Interviewer: The target is TsaE, a tRNA threonylcarbamoyladenosine biosynthesis protein from Gammaproteobacteria: MLEKEIFGEEAMELFGEKLAASLKSGGVVYLDGNLGMGKTTLVRGMLRGLGYNGPVKSPTYTIVEPYELAGIEAFHFDLYRISDAEELEYMGIRDYFKEGALCLIEWAEMGEGVLPKPDLIVHLDLVRHGRSISIEPKTDYGVEAVNKITQRLAS

The starting minibinder is: EKETLEEIKKKLEKLKKEAKKVLKIKEEKKFRKAALKVMEKAEKIIEKVLKEEDIYDKVSGLLEEIKEYAKKLRARIVELVKEKKQ

Backbone model:
């Protein structure tokens, strides 16, 4: 578990860049936050760290937004509009969870029972003057990623 | 275009009242659409308040209330999905 307080949009984007660098082999990341704020900023930082410099917004209506980047595929999901997790099966969601792909999932609760186990759960919350971010590893790969970002933050 | 403390308080109180009203919507499609709107408004106001240290401290109680309503909205959305699985 890694816990950090982040103050400002640039700091959140920089944190995202470092997190993405710790996940260069891909992985499944659930993005959890009560207000939704900061999740898109974090994703933008992560995608920027992988070489994407265009606009980023949550794909609430399109459900998934693919990014084909240098040496890695990234998929940004927003499952808010999903009414039944079985809808994801009809969408072919399993094709997105291929080896080496980075999957960033907002509203993962909506896909319970269909989504793979996450490597990381990222919790975002409001704190005094900023945001708290905590990274909960759920797999051995997730623990390795937490160790890598912890080292990157220490330097 | 710096907002005054009173303008921000009014927006937060209005948002709190809106969140309460949305929690009472029984029809799922209307609820989810209205809840998304409330959560998006909350995000924008909170981001603005976080940039203004002197305002944040004076509205922190209202922010905590908004945070609690957003938590209730999220919990109900998840509950509605679970009910469909049953």
């Amino acid at each position: 578990m890694l816990e950090k307080e982040i103050f400002g949009e640039e700091a959140m984007e920089l944190f995202g860049e470092k997190l993405a660098a710790s996940l260069k082999s891909g992985g499944v990341v659930y993005l959890d936050g009560n207000l939704g704020m900061g999740k898109t900023t974090l994703v933008r930082g992560m995608l920027r760290g992988l070489g994407y410099n265009g606009p980023v917004k949550s794909p609430t209506y399109t459900i998934v937004e693919p990014y084909e980047l240098a040496g890695i595929e990234a998929f940004h999901f927003d499952l808010y509009r999903i009414s039944d997790a079985e809808e994801l099966e009809y969408m072919g969601i399993r094709d997105y969870f291929k080896e080496g792909a980075l999957c960033l999932i907002e509203w993962a609760e909506m896909g319970e029972g269909v989504l793979p186990k996450p490597d990381l759960i990222v919790h975002l919350d409001l704190v005094r003057h900023g945001r708290s971010i905590s990274i909960e590893p759920k797999t051995d790969y997730g623990v390795e990623a937490v160790n890598k970002i912890t080292q990157r933050l220490a330097s | 275009e710096k907002e005054t403390l009173e303008e921000i308080k009014k927006k937060l109180e209005k948002l709190k009242k809106e969140a309460k009203k949305v929690l009472k919507i029984k029809e799922e499609k209307k609820f989810r659409k209205a809840a998304l709107k409330v959560m998006e408004k909350a995000e924008k106001i909170i981001e603005k308040v976080l940039k203004e240290e002197d305002i944040y401290d004076k509205v922190s109680g209202l922010l905590e209330e908004i945070k609690e309503y957003a938590k209730k909205l999220r919990a109900r959305i998840v509950e509605l999905v679970k009910e469909k699985k049953q």

Where does it sit?

Designer: Its second and third helices lie across the target's hydrophobic Leu35, Tyr80 and Trp107, acidic Asp32 and Glu109, and the stretch from Asp125 to Arg131. All structures and binding effects here come from prediction, with no laboratory measurement behind them.

Interviewer: What happens when the binder takes E43F, L50T and I77L?

Designer: Predicted affinity is far lower. Originally, Glu43 rests on target Gly36 and Met37, Leu50 on the target's Leu126 region, and Ile77 on target Tyr80, Trp107 and Met110. The mutant has no reliable placement, and no single mutation can be blamed.

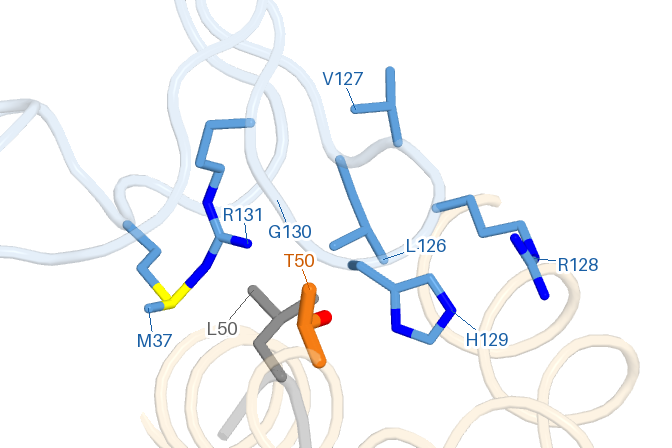
L50T overlaid on the earlier pose near Leu126 and Arg131, with the old side chain gray, the new one orange and target residues blue. The close-ups each come from a single predicted structure, whose polar contacts are dashed; the discussion ignores those that don't recur across predictions.

Interviewer: And R74F, in the third helix?

Designer: It is predicted to weaken binding greatly. Arg74 forms salt bridges with target Asp32 and Glu109, which phenylalanine cannot do. That probably matters, though the mutant's pose is too uncertain to interpret.

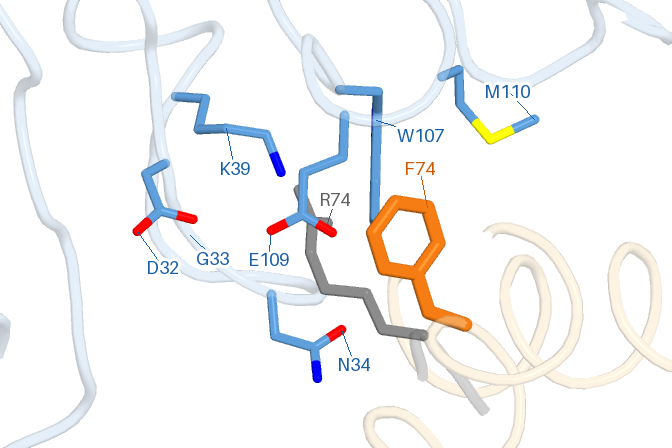
R74F with target Asp32, Trp107 and Glu109.

Interviewer: What about L50F, D57Y and R74K?

Designer: The combination is predicted to be beneficial and becomes the running best. Phe50 adds a contact with target Phe7. Tyr57 gives up a salt bridge to target Arg128 but lies against His129, retaining a hydrogen bond to it. Lys74 keeps both salt bridges and avoids arginine's close approach to the target's positive Lys39. Any of these could contribute.

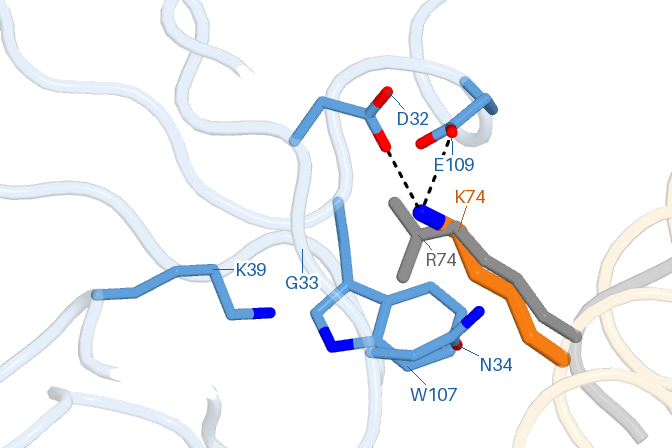
R74K with target Asp32, Lys39 and Glu109.

Interviewer: How do L36R and E47M fare, in the second helix?

Designer: They are expected to reduce affinity. Met47 removes a like-charge pairing with target Glu9, but Arg36 loses leucine's contact with target Tyr61. Perhaps that aromatic patch prefers an uncharged partner, though the two effects cannot be separated.

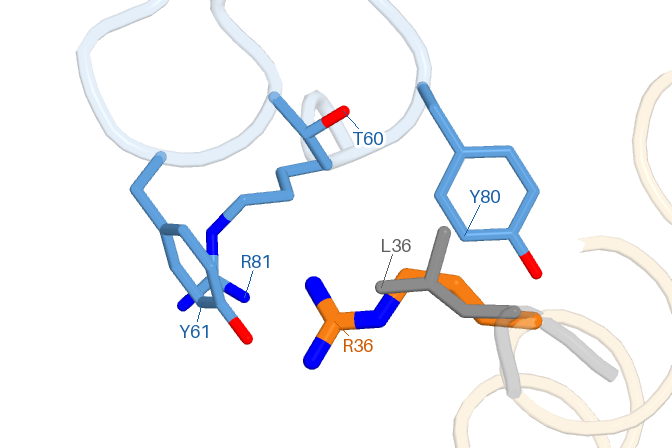
L36R with target Thr60, Tyr61 and Tyr80.

Interviewer: And L36I, F50L and A75K?

Designer: Predicted affinity is lower. Ile36 touches target Tyr80 but loses Thr60 and Tyr61. Leu50 keeps phenylalanine's partners, and position 75 has no lasting contact either way. Binder Tyr56 also loses several contacts, so the cost may be spread out.

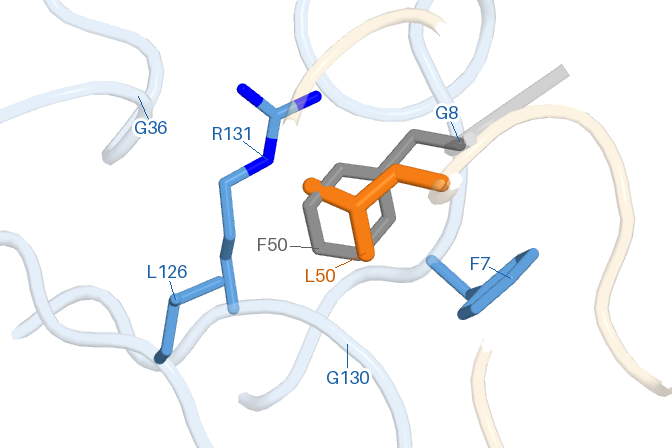
F50L with target Phe7, Leu126 and Arg131.

Interviewer: What does K74I do?

Designer: It is predicted to be deleterious. Isoleucine still meets target Trp107 and adds Asn34, but both salt bridges disappear. Nonpolar contact apparently cannot replace a positive charge beside two acids.

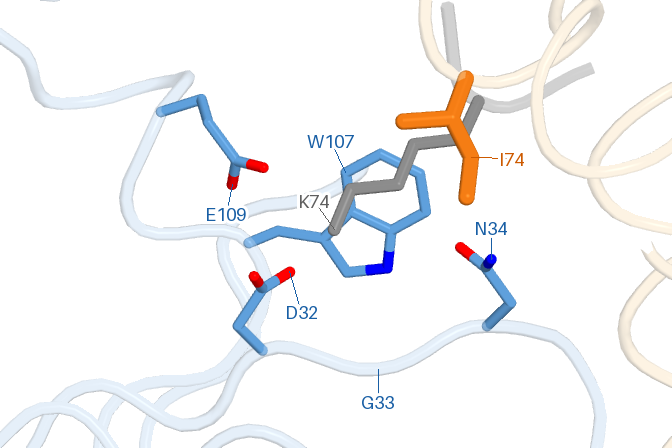
K74I with target Asp32, Asn34, Trp107 and Glu109.

Interviewer: And Y56L, in the third helix?

Designer: This is predicted to weaken binding. Tyr56 covers target Phe7, Leu126 and Arg128 through Gly130, and makes hydrogen bonds to the loop's backbone. Leucine reaches only His129, suggesting that it is too small for this space.

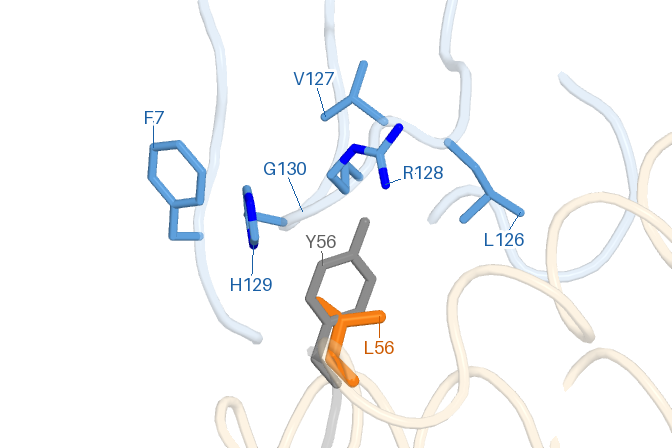
Y56L with target Phe7 and Leu126 through Gly130.

Interviewer: What about F50D?

Designer: Predicted affinity is lower. Aspartate gains a salt bridge to target Arg128 and a hydrogen bond to the His129 backbone, but abandons the packing against Phe7, Leu126, Gly130 and Arg131. The new polar bonds seem a poor exchange for that coverage.

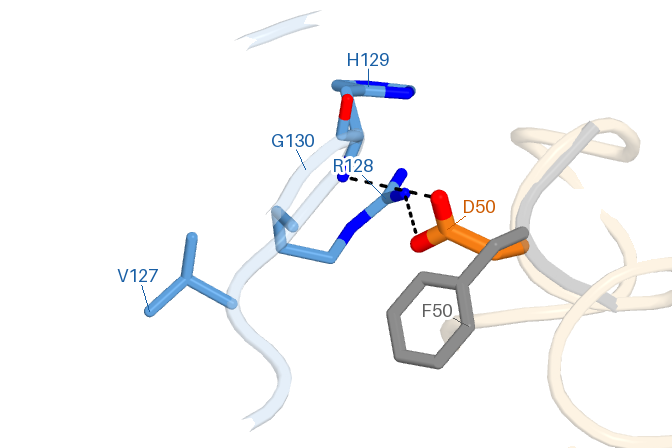
F50D with target Val127 through Gly130, the old binder overlaid on the new pose.

Interviewer: And A35F, in the second helix?

Designer: It is expected to enhance affinity and joins the running best. Alanine only grazes target Tyr80, whereas phenylalanine sits against both Tyr80 and Trp107. Filling space beside these rings probably outweighs the loss of binder Arg32's hydrogen bond to target Ile82.

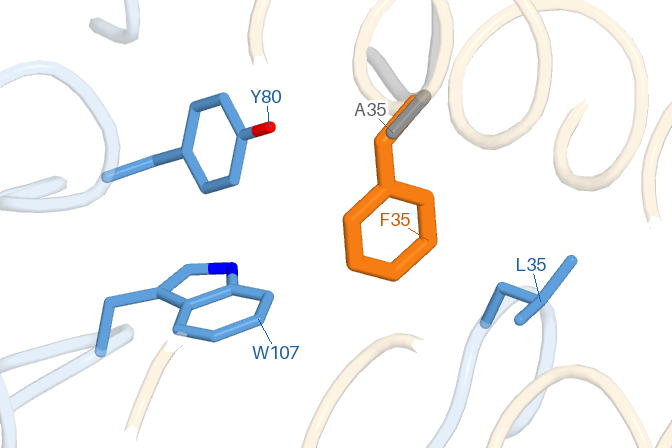
A35F with target Leu35, Tyr80 and Trp107.

Interviewer: How about E43G, Y56S and V81A?

Designer: Together they are predicted to be highly damaging. Ser56 has no stable target contact, Gly43 makes little contact, like the glutamate before it, and Ala81 trades target Met110 for Glu112. The binder shifts, pulling its Arg32 and Phe35 off target Tyr80. Removing so much side-chain bulk may leave too little to hold it in place.

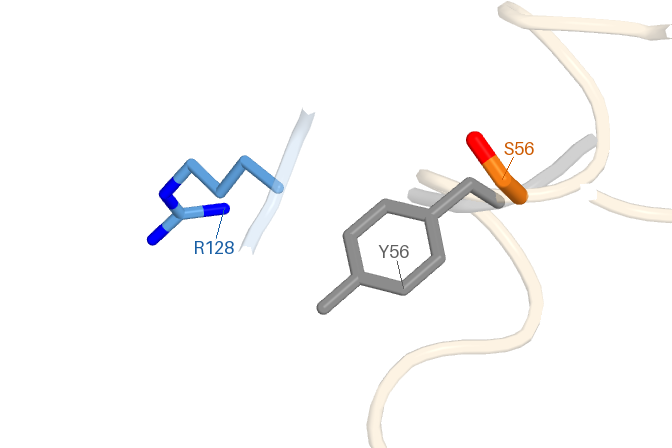
Y56S with target Arg128, the old binder overlaid on the new pose.

Interviewer: What happens with K74L?

Designer: Predicted affinity is much lower. Leucine retains the contact with target Trp107 but has no charge to offer Asp32 and Glu109. The contacts do not explain why the drop is so steep.

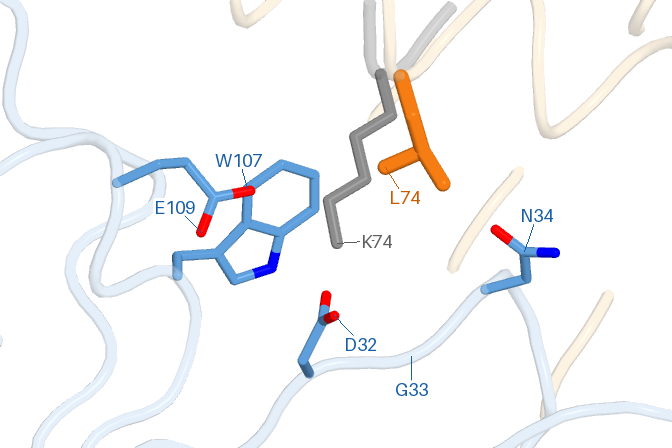
K74L with target Asp32, Trp107 and Glu109.

Interviewer: And E43T with Y56S?

Designer: The pair is predicted to weaken binding sharply. Thr43 settles against target Gly36, while Ser56 merely brushes Arg128 and His129. Given the earlier result for Y56L alone, I suspect the missing ring, although serine is not isolated here.

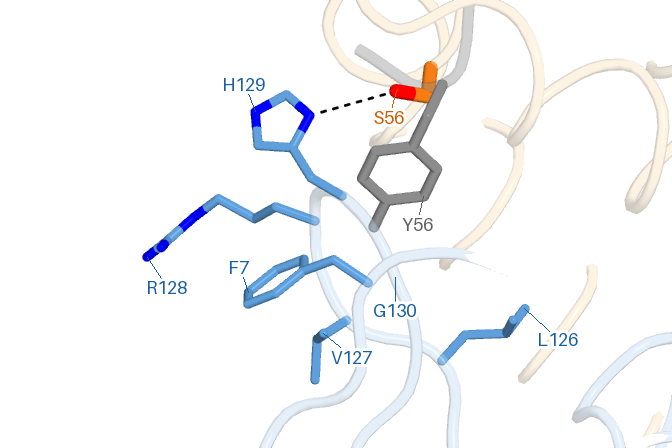
Y56S with target Phe7, Arg128 and His129.

Interviewer: What about I46M with Y56F?

Designer: They are predicted to be advantageous, and both enter the running best. Phe56 keeps tyrosine's packing partners without its hydrogen bonds, suggesting that the ring matters more than the hydroxyl. Met46 touches target Gly36, as isoleucine does. Binder Val38 and Phe50 gain contacts with target Leu35 and Met37, respectively, but neither mutation can take sole credit.

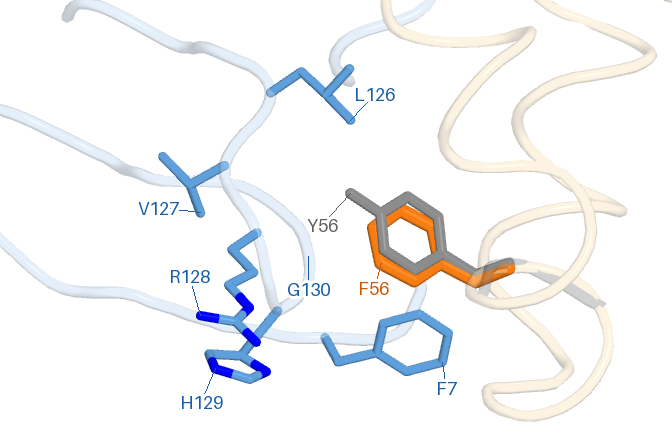
Y56F with target Phe7 and Leu126 through Gly130.

Interviewer: And F50L with V81F?

Designer: This mutant is expected to reduce affinity. Phe81 keeps target Met110 and adds Ser83 through Ala85, but Leu50 loses target Met37, Leu126 and Gly130. The loss at position 50 may outweigh the gain at 81.

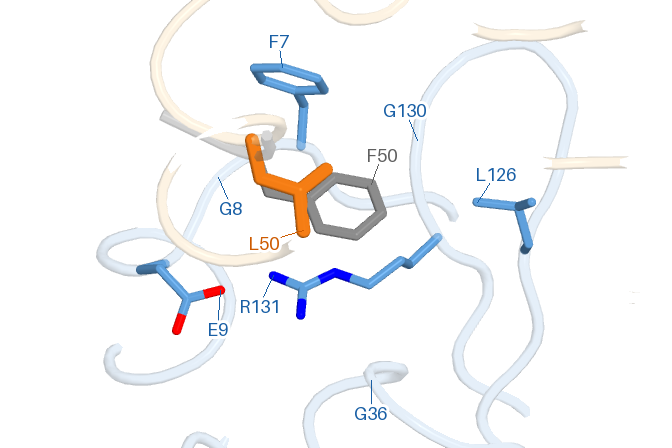
F50L with target Phe7, Leu126, Gly130 and Arg131.

Interviewer: What does A70L do, in the third helix?

Designer: It is predicted to be deleterious. Alanine fits against target Asn34 and Leu35. Leucine keeps only Leu35, and binder Val38 and Ala42 lose touch with that residue, so the extra bulk probably disturbs a close fit.

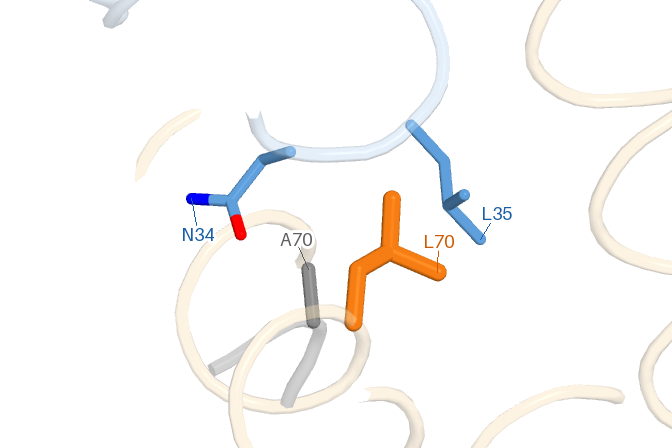
A70L with target Asn34 and Leu35.

Interviewer: And M46G, E52Q and F56L?

Designer: Predicted affinity is far lower. Gly46 scarcely reaches target Gly36, Gln52 in the binder's loop loses a faint contact with target Phe7, and Leu56 retains only target Leu126 and Gly130. Binder Arg32 also loses its hydrogen bonds to target Tyr80. Reduced packing is a plausible cause, and glycine may destabilize the helix too.

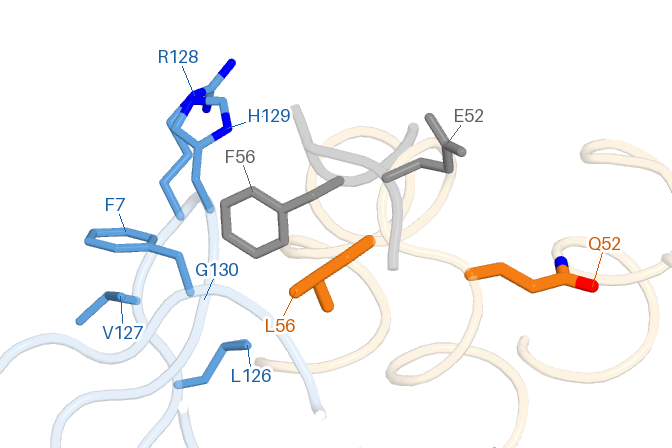
F56L and E52Q with target Phe7 and Leu126 through Gly130.

Interviewer: Which design comes out best overall?

Designer: The one carrying A35F, I46M, L50F, Y56F, D57Y and R74K. Its predicted affinity is far higher than the starting design's, and its interface is confidently modelled.

Its sequence is: EKETLEEIKKKLEKLKKEAKKVLKIKEEKKFRKAFLKVMEKAEKIMEKVFKEEDIFYKVSGLLEEIKEYAKKLKARIVELVKEKKQ

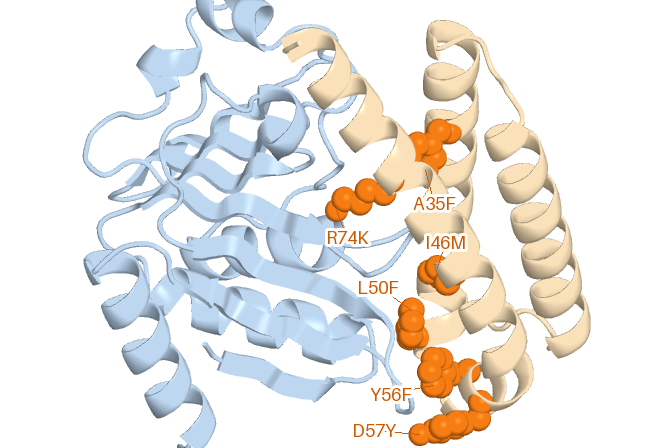
The final complex, with the target pale blue, the binder pale orange and side chains that differ from the start as orange spheres.

Interviewer: So what does this target want from a binder?

Designer: The predictions favor aromatic packing on either side of a positive charge. Binder position 35 suits phenylalanine against target Tyr80 and Trp107, while 50 and 56 suit rings against target Phe7 and the Leu126 region. Between these patches, position 74 favors lysine or arginine to pair with target Asp32 and Glu109. Position 70 does better with alanine than leucine beside target Leu35.

The evidence is less direct for binder Leu36, Met46 and Tyr57, since those positions change only alongside others. Binder Arg32 and Lys67 supply polar links to target Tyr80 and Asp125, respectively, but are never varied.

The predictions argue against hydrophobic replacements at 74, aspartate at 50, giving up the ring at 56, and crowding position 70.